The target was the transcription factor Pcc1 from flowering plants (Mesangiospermae), possibly a single domain of it: MAAAVASNLADKQTQWDFSCDLEVDFGSEENASIVHAALAVDKELQPDKVKRHMSISGGKLSVHFEAVEARFLRASFSAFTDILTLATKTIEEFGEGK

The starting design was an 88-residue minibinder: QNRRRRRRRYRLELRRKFRLPNGLILDIRVTFTINSDLDAENFAAFLKRFIRNFLSFLESLEGSEDELEAEFRVDGDVRFEIDIDDLV

The predicted pose of the binder on its target:
Amino acid sequence: MAAAVASNLADKQTQWDFSCDLEVDFGSEENASIVHAALAVDKELQPDKVKRHMSISGGKLSVHFEAVEARFLRASFSAFTDILTLATKTIEEFGEGK
Amino acid sequence: QNRRRRRRRYRLELRRKFRLPNGLILDIRVTFTINSDLDAENFAAFLKRFIRNFLSFLESLEGSEDELEAEFRVDGDVRFEIDIDDLV
Repeated sequence: MAAAVASNLADKQTQWDFSCDLEVDFGSEENASIVHAALAVDKELQPDKVKRHMSISGGKLSVHFEAVEARFLRASFSAFTDILTLATKTIEEFGEGK
Repeated sequence: QNRRRRRRRYRLELRRKFRLPNGLILDIRVTFTINSDLDAENFAAFLKRFIRNFLSFLESLEGSEDELEAEFRVDGDVRFEIDIDDLV
């Protein structure tokens, strides 16, 4: 296959040169779940350019981004933090802070 | 004389502990990794924009307690002088 770089599985070559891991410990599984639910509404728009994986465990939200170019990583991170701000303010009004 | 390669692994780790007005405490950690042949100037510009987004996010939360820790590593080259405060 003539350098089928665009092969089936998200390119096995290291095109995903840009990555970011974000972890936020909310100290509360309830708060983390609320934030996670709010963030899960946002869907991957360009899966061949950016991947996002998100999970929660014990009150900690973990997110992994990877992108083929810096501009896609930056855009995804910015959109994510916009939503994260809204979600955090929501738990600030309704969540348990202690 | 040029160094032969500019493909490097850049890693920036940021951590901030943050208290919201309602008393909720967030422990936030960001690790940024690039494995690319970007030159140092393009990398620094990218980092500045990325860090500004992160700091803007933190400012929007109006918190009162901060513990900002930063570590910057460059495999094969020294980027030791890059300081979070200087990047903004």

The site combined an exposed strand edge with a neighbouring helix. The binder's second strand paired with the target's backbone from D17 to D25, while its helix lay along the target's helix from A70 to K89 and a short loop reached target E92. Every structure and binding outcome here came from computation, not experiment. Each variant was built on the current lead, initially the starting design, and its mutations were carried forward only if it ranked higher.

The first variant was L24F/V30Y. Binder L24 rested on target I91, and V30 only grazed target C20, D21 and L22. Scoring placed the variant below the current lead. F24 still met I91 and Y30 reached target L22 and F77, but binder R49 lost its packing against target R74. The larger rings may have pushed the surfaces out of alignment.

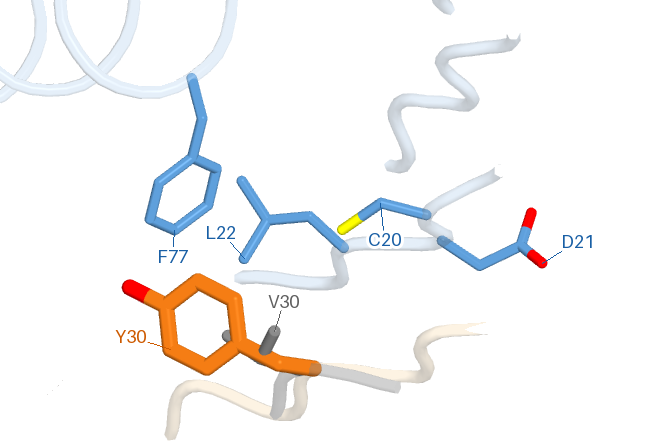
V30Y beside target C20, D21, L22 and F77, with the old side chain gray, the new one orange and target residues blue. The close-ups each come from a single predicted structure, whose polar contacts are dashed; only those that persist from model to model count as bonds in the text.

In P21M/L38F/R49Y, binder P21 had touched target E92, L38 had brushed target F18, and R49 had lain against the like-charged target R74. The variant seemed, in the model, to bind about as strongly as the current lead. Y49 packed on R74 without the repulsion, but M21 and F38 offered little, and binder helix contacts with target F77, T81 and T85 disappeared. Gains and losses may have cancelled.

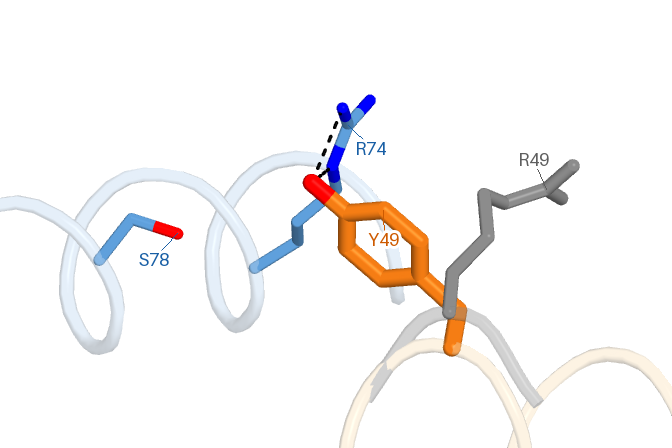
R49Y with target R74 and S78.

The binder was next altered by L24I/L38H, replacing the leucines near target I91 and F18. Its predicted grip was kept about as it was. I24 only skimmed target F26, N31 and I91, H38 found no lasting partner, and binder F54 came off target F77. Neither leucine appeared essential.

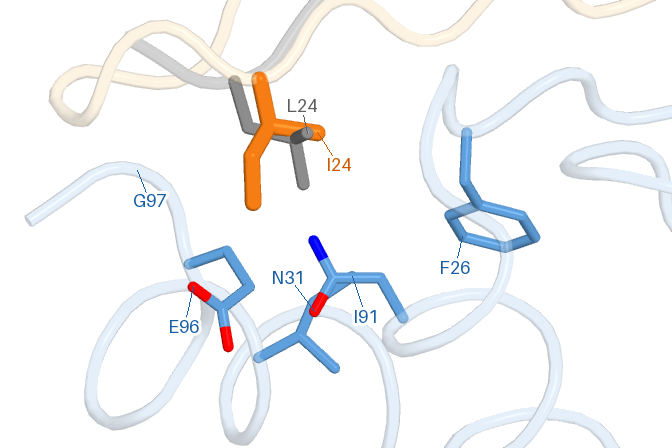
L24I among target F26, N31, I91, E96 and G97.

Variant T31A/F46E changed a strand residue whose backbone bonded to target D21 and a helix residue that leaned on target A70. Predicted affinity increased, and this became the current lead. A31 kept the backbone bond, which needs no particular side chain. E46 still met A70 and added a salt bridge to target R74. That charge pairing was a plausible help, though the two mutations were not separated.

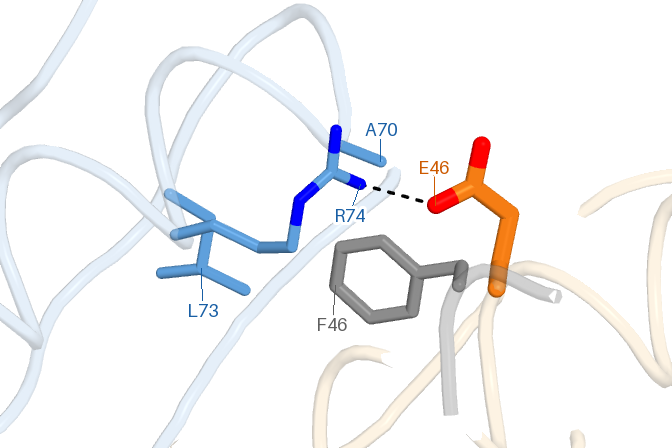
F46E with target A70, L73 and R74.

A31E/S60K altered the same strand position along with binder S60, which hydrogen-bonded to target T85 and, through its backbone, to K89. Scoring put it level with the current lead. K60 traded the T85 bond for a salt bridge with target D82, while E31 brought a negative charge close to target D21. The new attraction and repulsion may have offset each other.

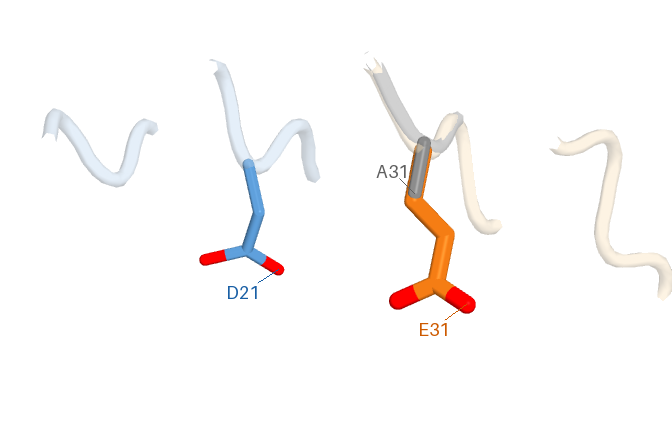
A31E opposite target D21.

P21N/E46Y replaced the proline near target E92 and the glutamate bridging to target R74. The variant was predicted to bind about as strongly as the current lead. Y46 retained only the contact with target A70, while N21 made a backbone hydrogen bond to E92 and binder N22 gained a bond to the backbone of target I91. The salt bridge thus looked dispensable, perhaps because the loop compensated.

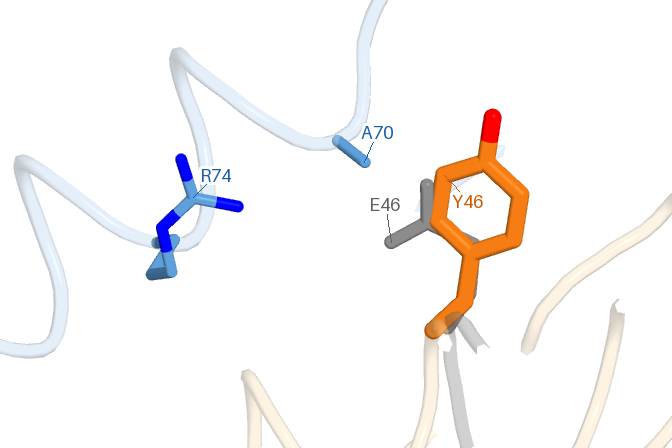
E46Y with target A70 and R74.

The binder then received R7V/F32N. Its R7 had bonded to target Q15 and D17, and its F32 had sat against target C20. The modelled grip loosened. V7 reached nothing consistently, N32 hardly met target S19, C20 and L73, and the binder shifted on the target. Losing either the charge pair or the hydrophobic ring could have been responsible.

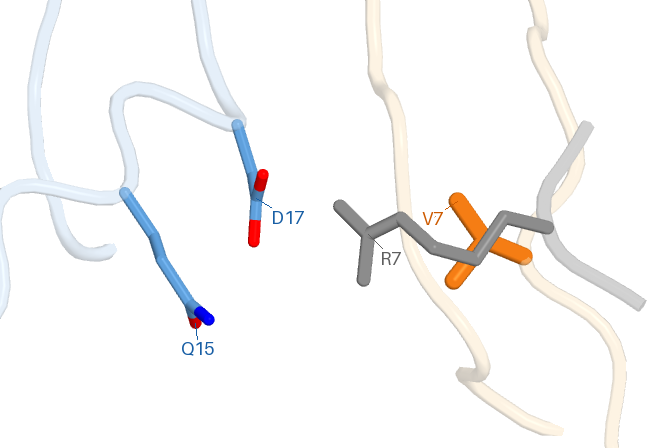
R7V with target Q15 and D17.

Variant I28A/E62I changed binder I28, which packed against target V24, and E62, which paired with target K89. Predicted affinity decreased relative to the current lead. A28 was too short to do more than graze target E23 and V24, and I62 had no steady partner. Each mutation removed an interaction without supplying another, which probably explained the decline.

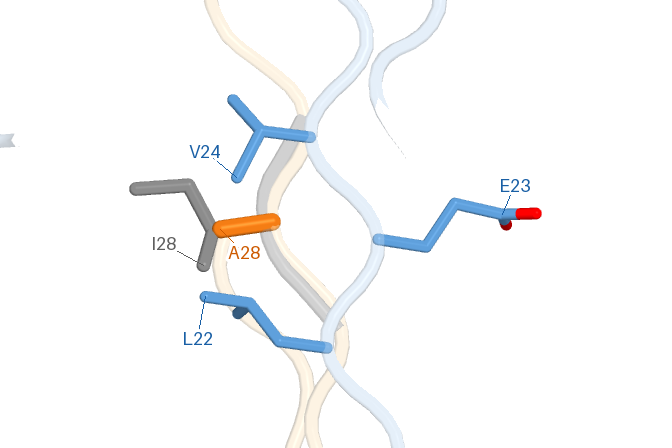
I28A with target L22, E23 and V24.

In N22R/N35H, binder N22 had rested on target E92 and bonded to its backbone, and N35 had paired with the backbone of target D17. Scoring placed the variant above the current lead, which it replaced. R22 stayed on E92 and formed a salt bridge with target E93, and binder G23 added a backbone bond to E92. H35 simply preserved the strand pairing. A long, positive side chain suited this acidic patch, making R22 the likelier contributor.

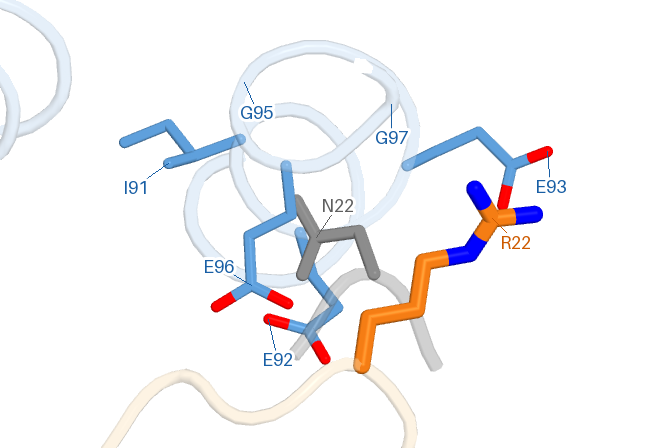
N22R near target I91, E92, E93, G95, E96 and G97.

H35N/F50D restored the asparagine opposite target D17 and replaced binder F50, which lay on target L73 and R74. Predicted binding was about as strong as the current lead's. N35 held the same backbone bond, D50 formed a salt bridge with R74, and binder N53 gained a hydrogen bond to target S78. The polar contacts apparently made up for the lost aromatic packing.

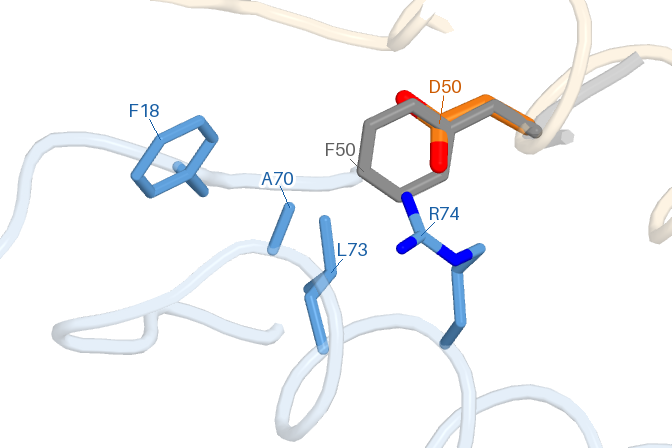
F50D with target F18, A70, L73 and R74.

The binder was next altered by F50D/N53L/G63A. Besides F50 on target L73 and R74, this changed N53, which touched target F77, and G63, which had no regular contact. The predicted grip tightened, giving a new current lead. D50 again bridged to R74, while L53 covered both R74 and F77. Binder E46 gained a backbone bond to R74, R22 also reached target E96, and A63 stayed clear of the target. Since F50D had brought no gain alongside H35N, leucine may have mattered by supplying hydrophobic packing beside the new charge pair, though no variant isolated it.

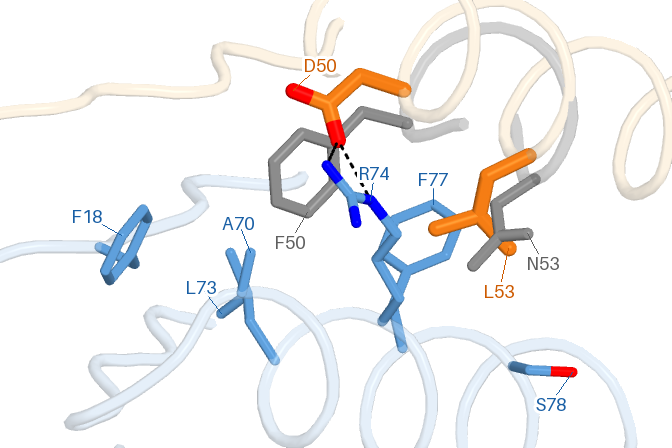
F50D and N53L with target F18, A70, L73, R74, F77 and S78.

Variant I25S/I28M changed binder I25, in faint contact with target D25 and F26, and I28, on target V24. Predicted affinity fell below the current lead's. S25 remained marginal and M28 still met V24, but the binder's R22 bridge to target E96 and E46 backbone bond to target R74 were lost. The local contacts did not explain the drop, although β-branched isoleucines generally support strands well.

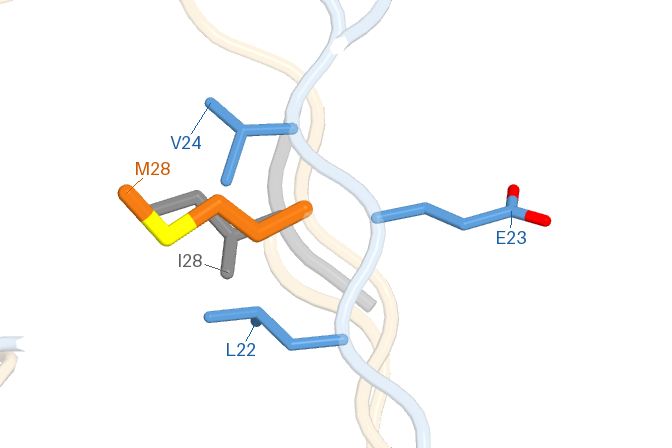
I28M with target L22, E23 and V24.

R11P/D27Y replaced binder R11, which formed a salt bridge with target D21, and D27, backbone-paired with target D25. Scoring placed it far below the current lead. Y27 kept the pairing and added packing on D25, but P11 made no steady contact, and binder E46, R49 and L53 each lost an interaction with target R74. Proline lacks a backbone NH and may have distorted the binder's first strand as well as removing the charge.

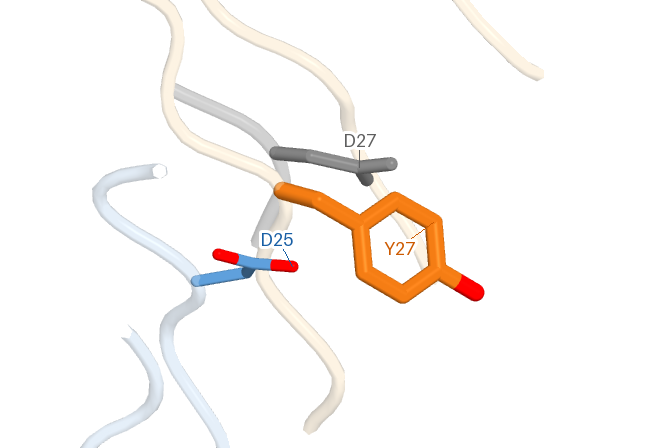
D27Y opposite target D25.

In R22S/V30A, binder R22 had engaged target E92, E93 and E96, and V30 by now packed against target L22 and F77. The variant was predicted to bind much less strongly than the current lead. S22 managed only a hydrogen bond to E92, and A30 scarcely reached target D21 and L22. Both the acidic patch and the hydrophobic centre lost a partner, and either loss could have been costly.

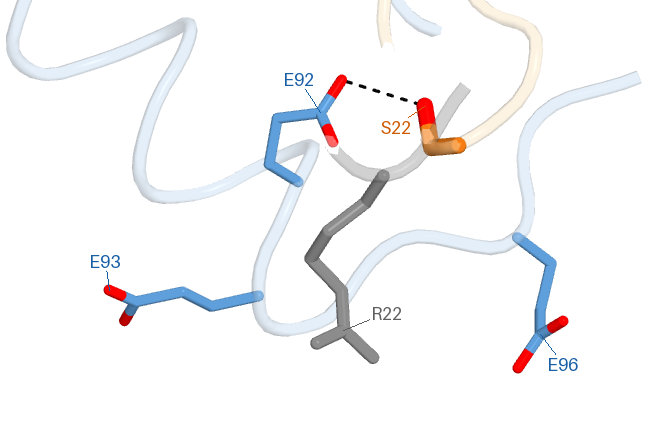
R22S with target E92, E93 and E96.

The binder was then altered by F32N/D50H, at the ring lying on target C20 and F77 and the aspartate paired with target R74. Its modelled grip was greatly loosened. Neither new residue held a contact, and the binder adopted a different placement. Both variants carrying F32N had now moved, suggesting that the phenylalanine helped seat the binder.

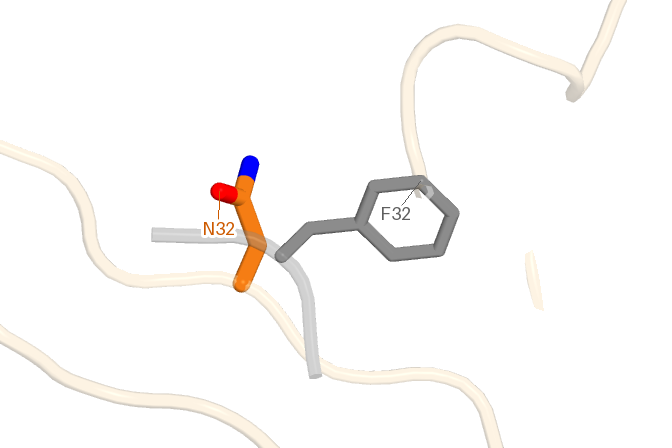
F32N with the old binder laid onto the new pose and no target residue near enough to draw.

Variant Q1N/H35N/R49A changed the non-contacting binder Q1, H35 opposite target D17, and R49 against target R74. Predicted affinity roughly matched the current lead's. N1 stayed free, N35 kept the backbone bond and packed on D17, and even the small A49 touched R74. Neither the histidine nor the arginine seemed necessary.

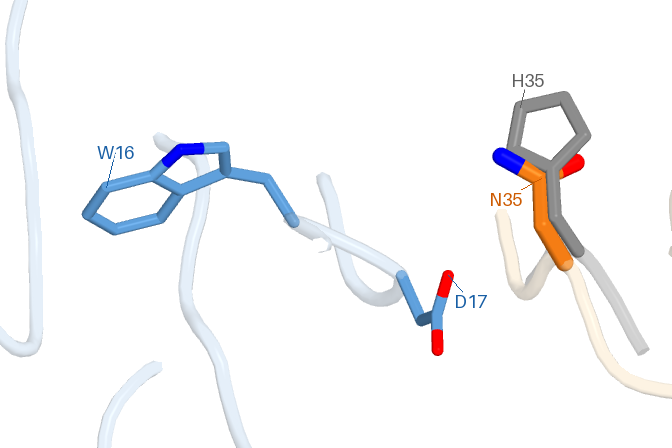
H35N with target W16 and D17.

F32I/E62K replaced the binder's ring on target C20 and F77 and its glutamate paired with target K89. Scoring put the variant far below the current lead. I32 met C20 but not F77, K62 had no stable partner, and binder salt bridges to target D21 and E96 vanished. Hydrophobicity alone may not have been enough at position 32, and a lysine at 62 could not pair with K89.

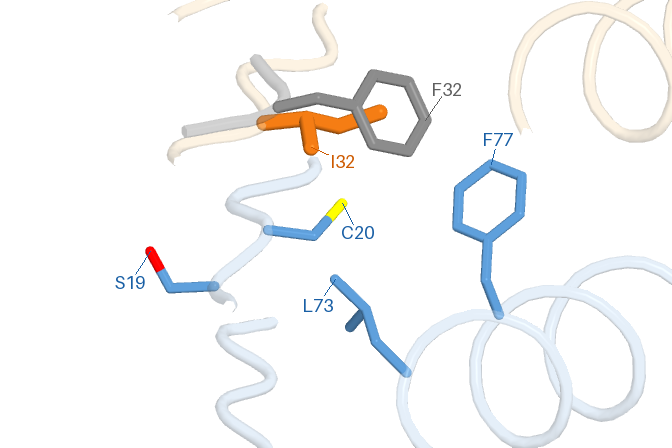
F32I with target S19, C20, L73 and F77.

In P21K/F57Y, binder P21 had only brushed target E92, while F57 had nestled against target T81 and L84. The variant was predicted to bind far more weakly than the current lead. K21 made a backbone bond to E92, but Y57 moved to target T85, and binder contacts with target D21 and R74 were lost. The added hydroxyl may have fitted poorly in the ring's original niche, or the loop may have missed its rigid proline.

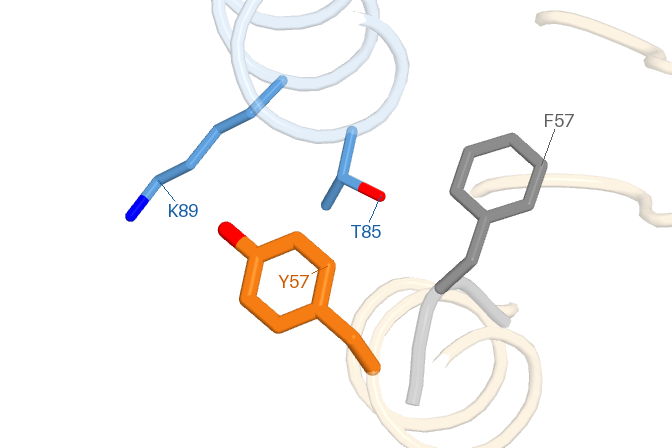
F57Y with target T85 and K89, the old binder laid onto the new pose.

The binder was also altered by A31Y/R49N, at the alanine backbone-paired with target D21 and the arginine lying on target R74. The predicted grip loosened sharply. Y31 kept the pairing and packed on D21, while N49 lost touch with the target, and binder salt bridges to target D21 and E96 disappeared. Since tyrosine and alanine had been tolerated at 49, the bulky Y31 may have crowded binder R11 away from D21, though that bridge also vanished in variants that kept A31.

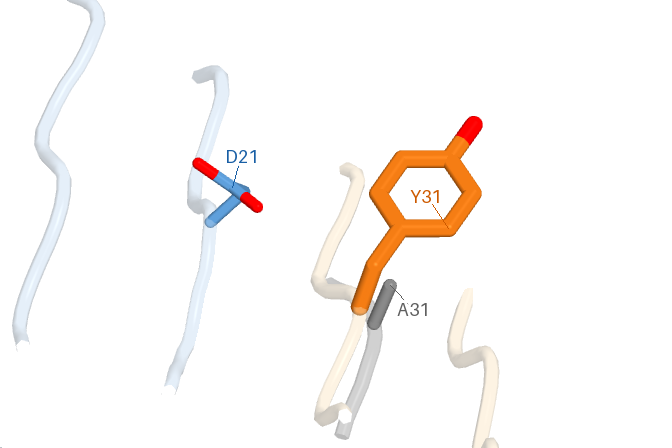
A31Y opposite target D21.

The best design overall carried N22R/T31A/N35H/F46E/F50D/N53L/G63A. It was predicted to bind far better than the start, with a confidently modelled interface.

Its sequence was: QNRRRRRRRYRLELRRKFRLPRGLILDIRVAFTIHSDLDAENFAAELKRDIRLFLSFLESLEASEDELEAEFRVDGDVRFEIDIDDLV

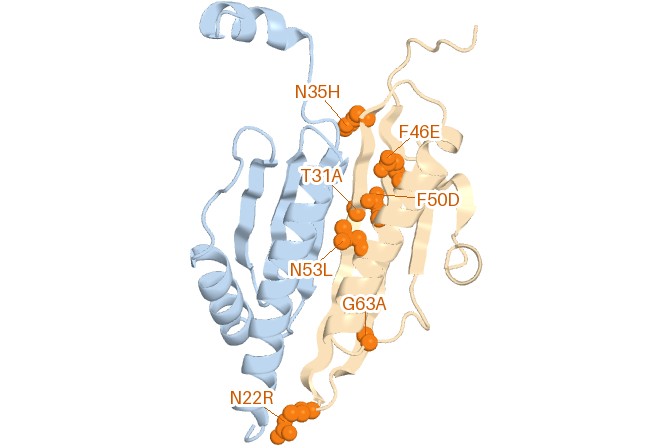
The final complex, with the target pale blue, the binder pale orange and side chains that differ from the start as orange spheres.

Taken together, the predictions favored a binder strand paired with target D17 to D25 through the backbones of positions 27, 29, 31, 33 and 35. Between those bonds, they favored hydrophobic side chains of the right size: I28 on target V24, V30 on target L22 and F77, and especially F32 on target C20 and F77. The binder helix continued this packing with L53 on target R74 and F77, F57 on target T81 and L84, and L61 on target T85 and T88.

Around that core, the predictions favored complementary charges: binder R22 for target E93 and E96, R7 and R11 for target D17 and D21, E46 and D50 for target R74, and E62 for target K89. Binder positions 35, 38 and 60 appeared more forgiving. Because mutations were always combined, individual contributions remained inferences, but the changes to avoid were shrinking the core residues, putting tyrosine at 30, 31 or 57, placing proline in the first strand, and removing or reversing the charges at 7, 11, 22 and 62.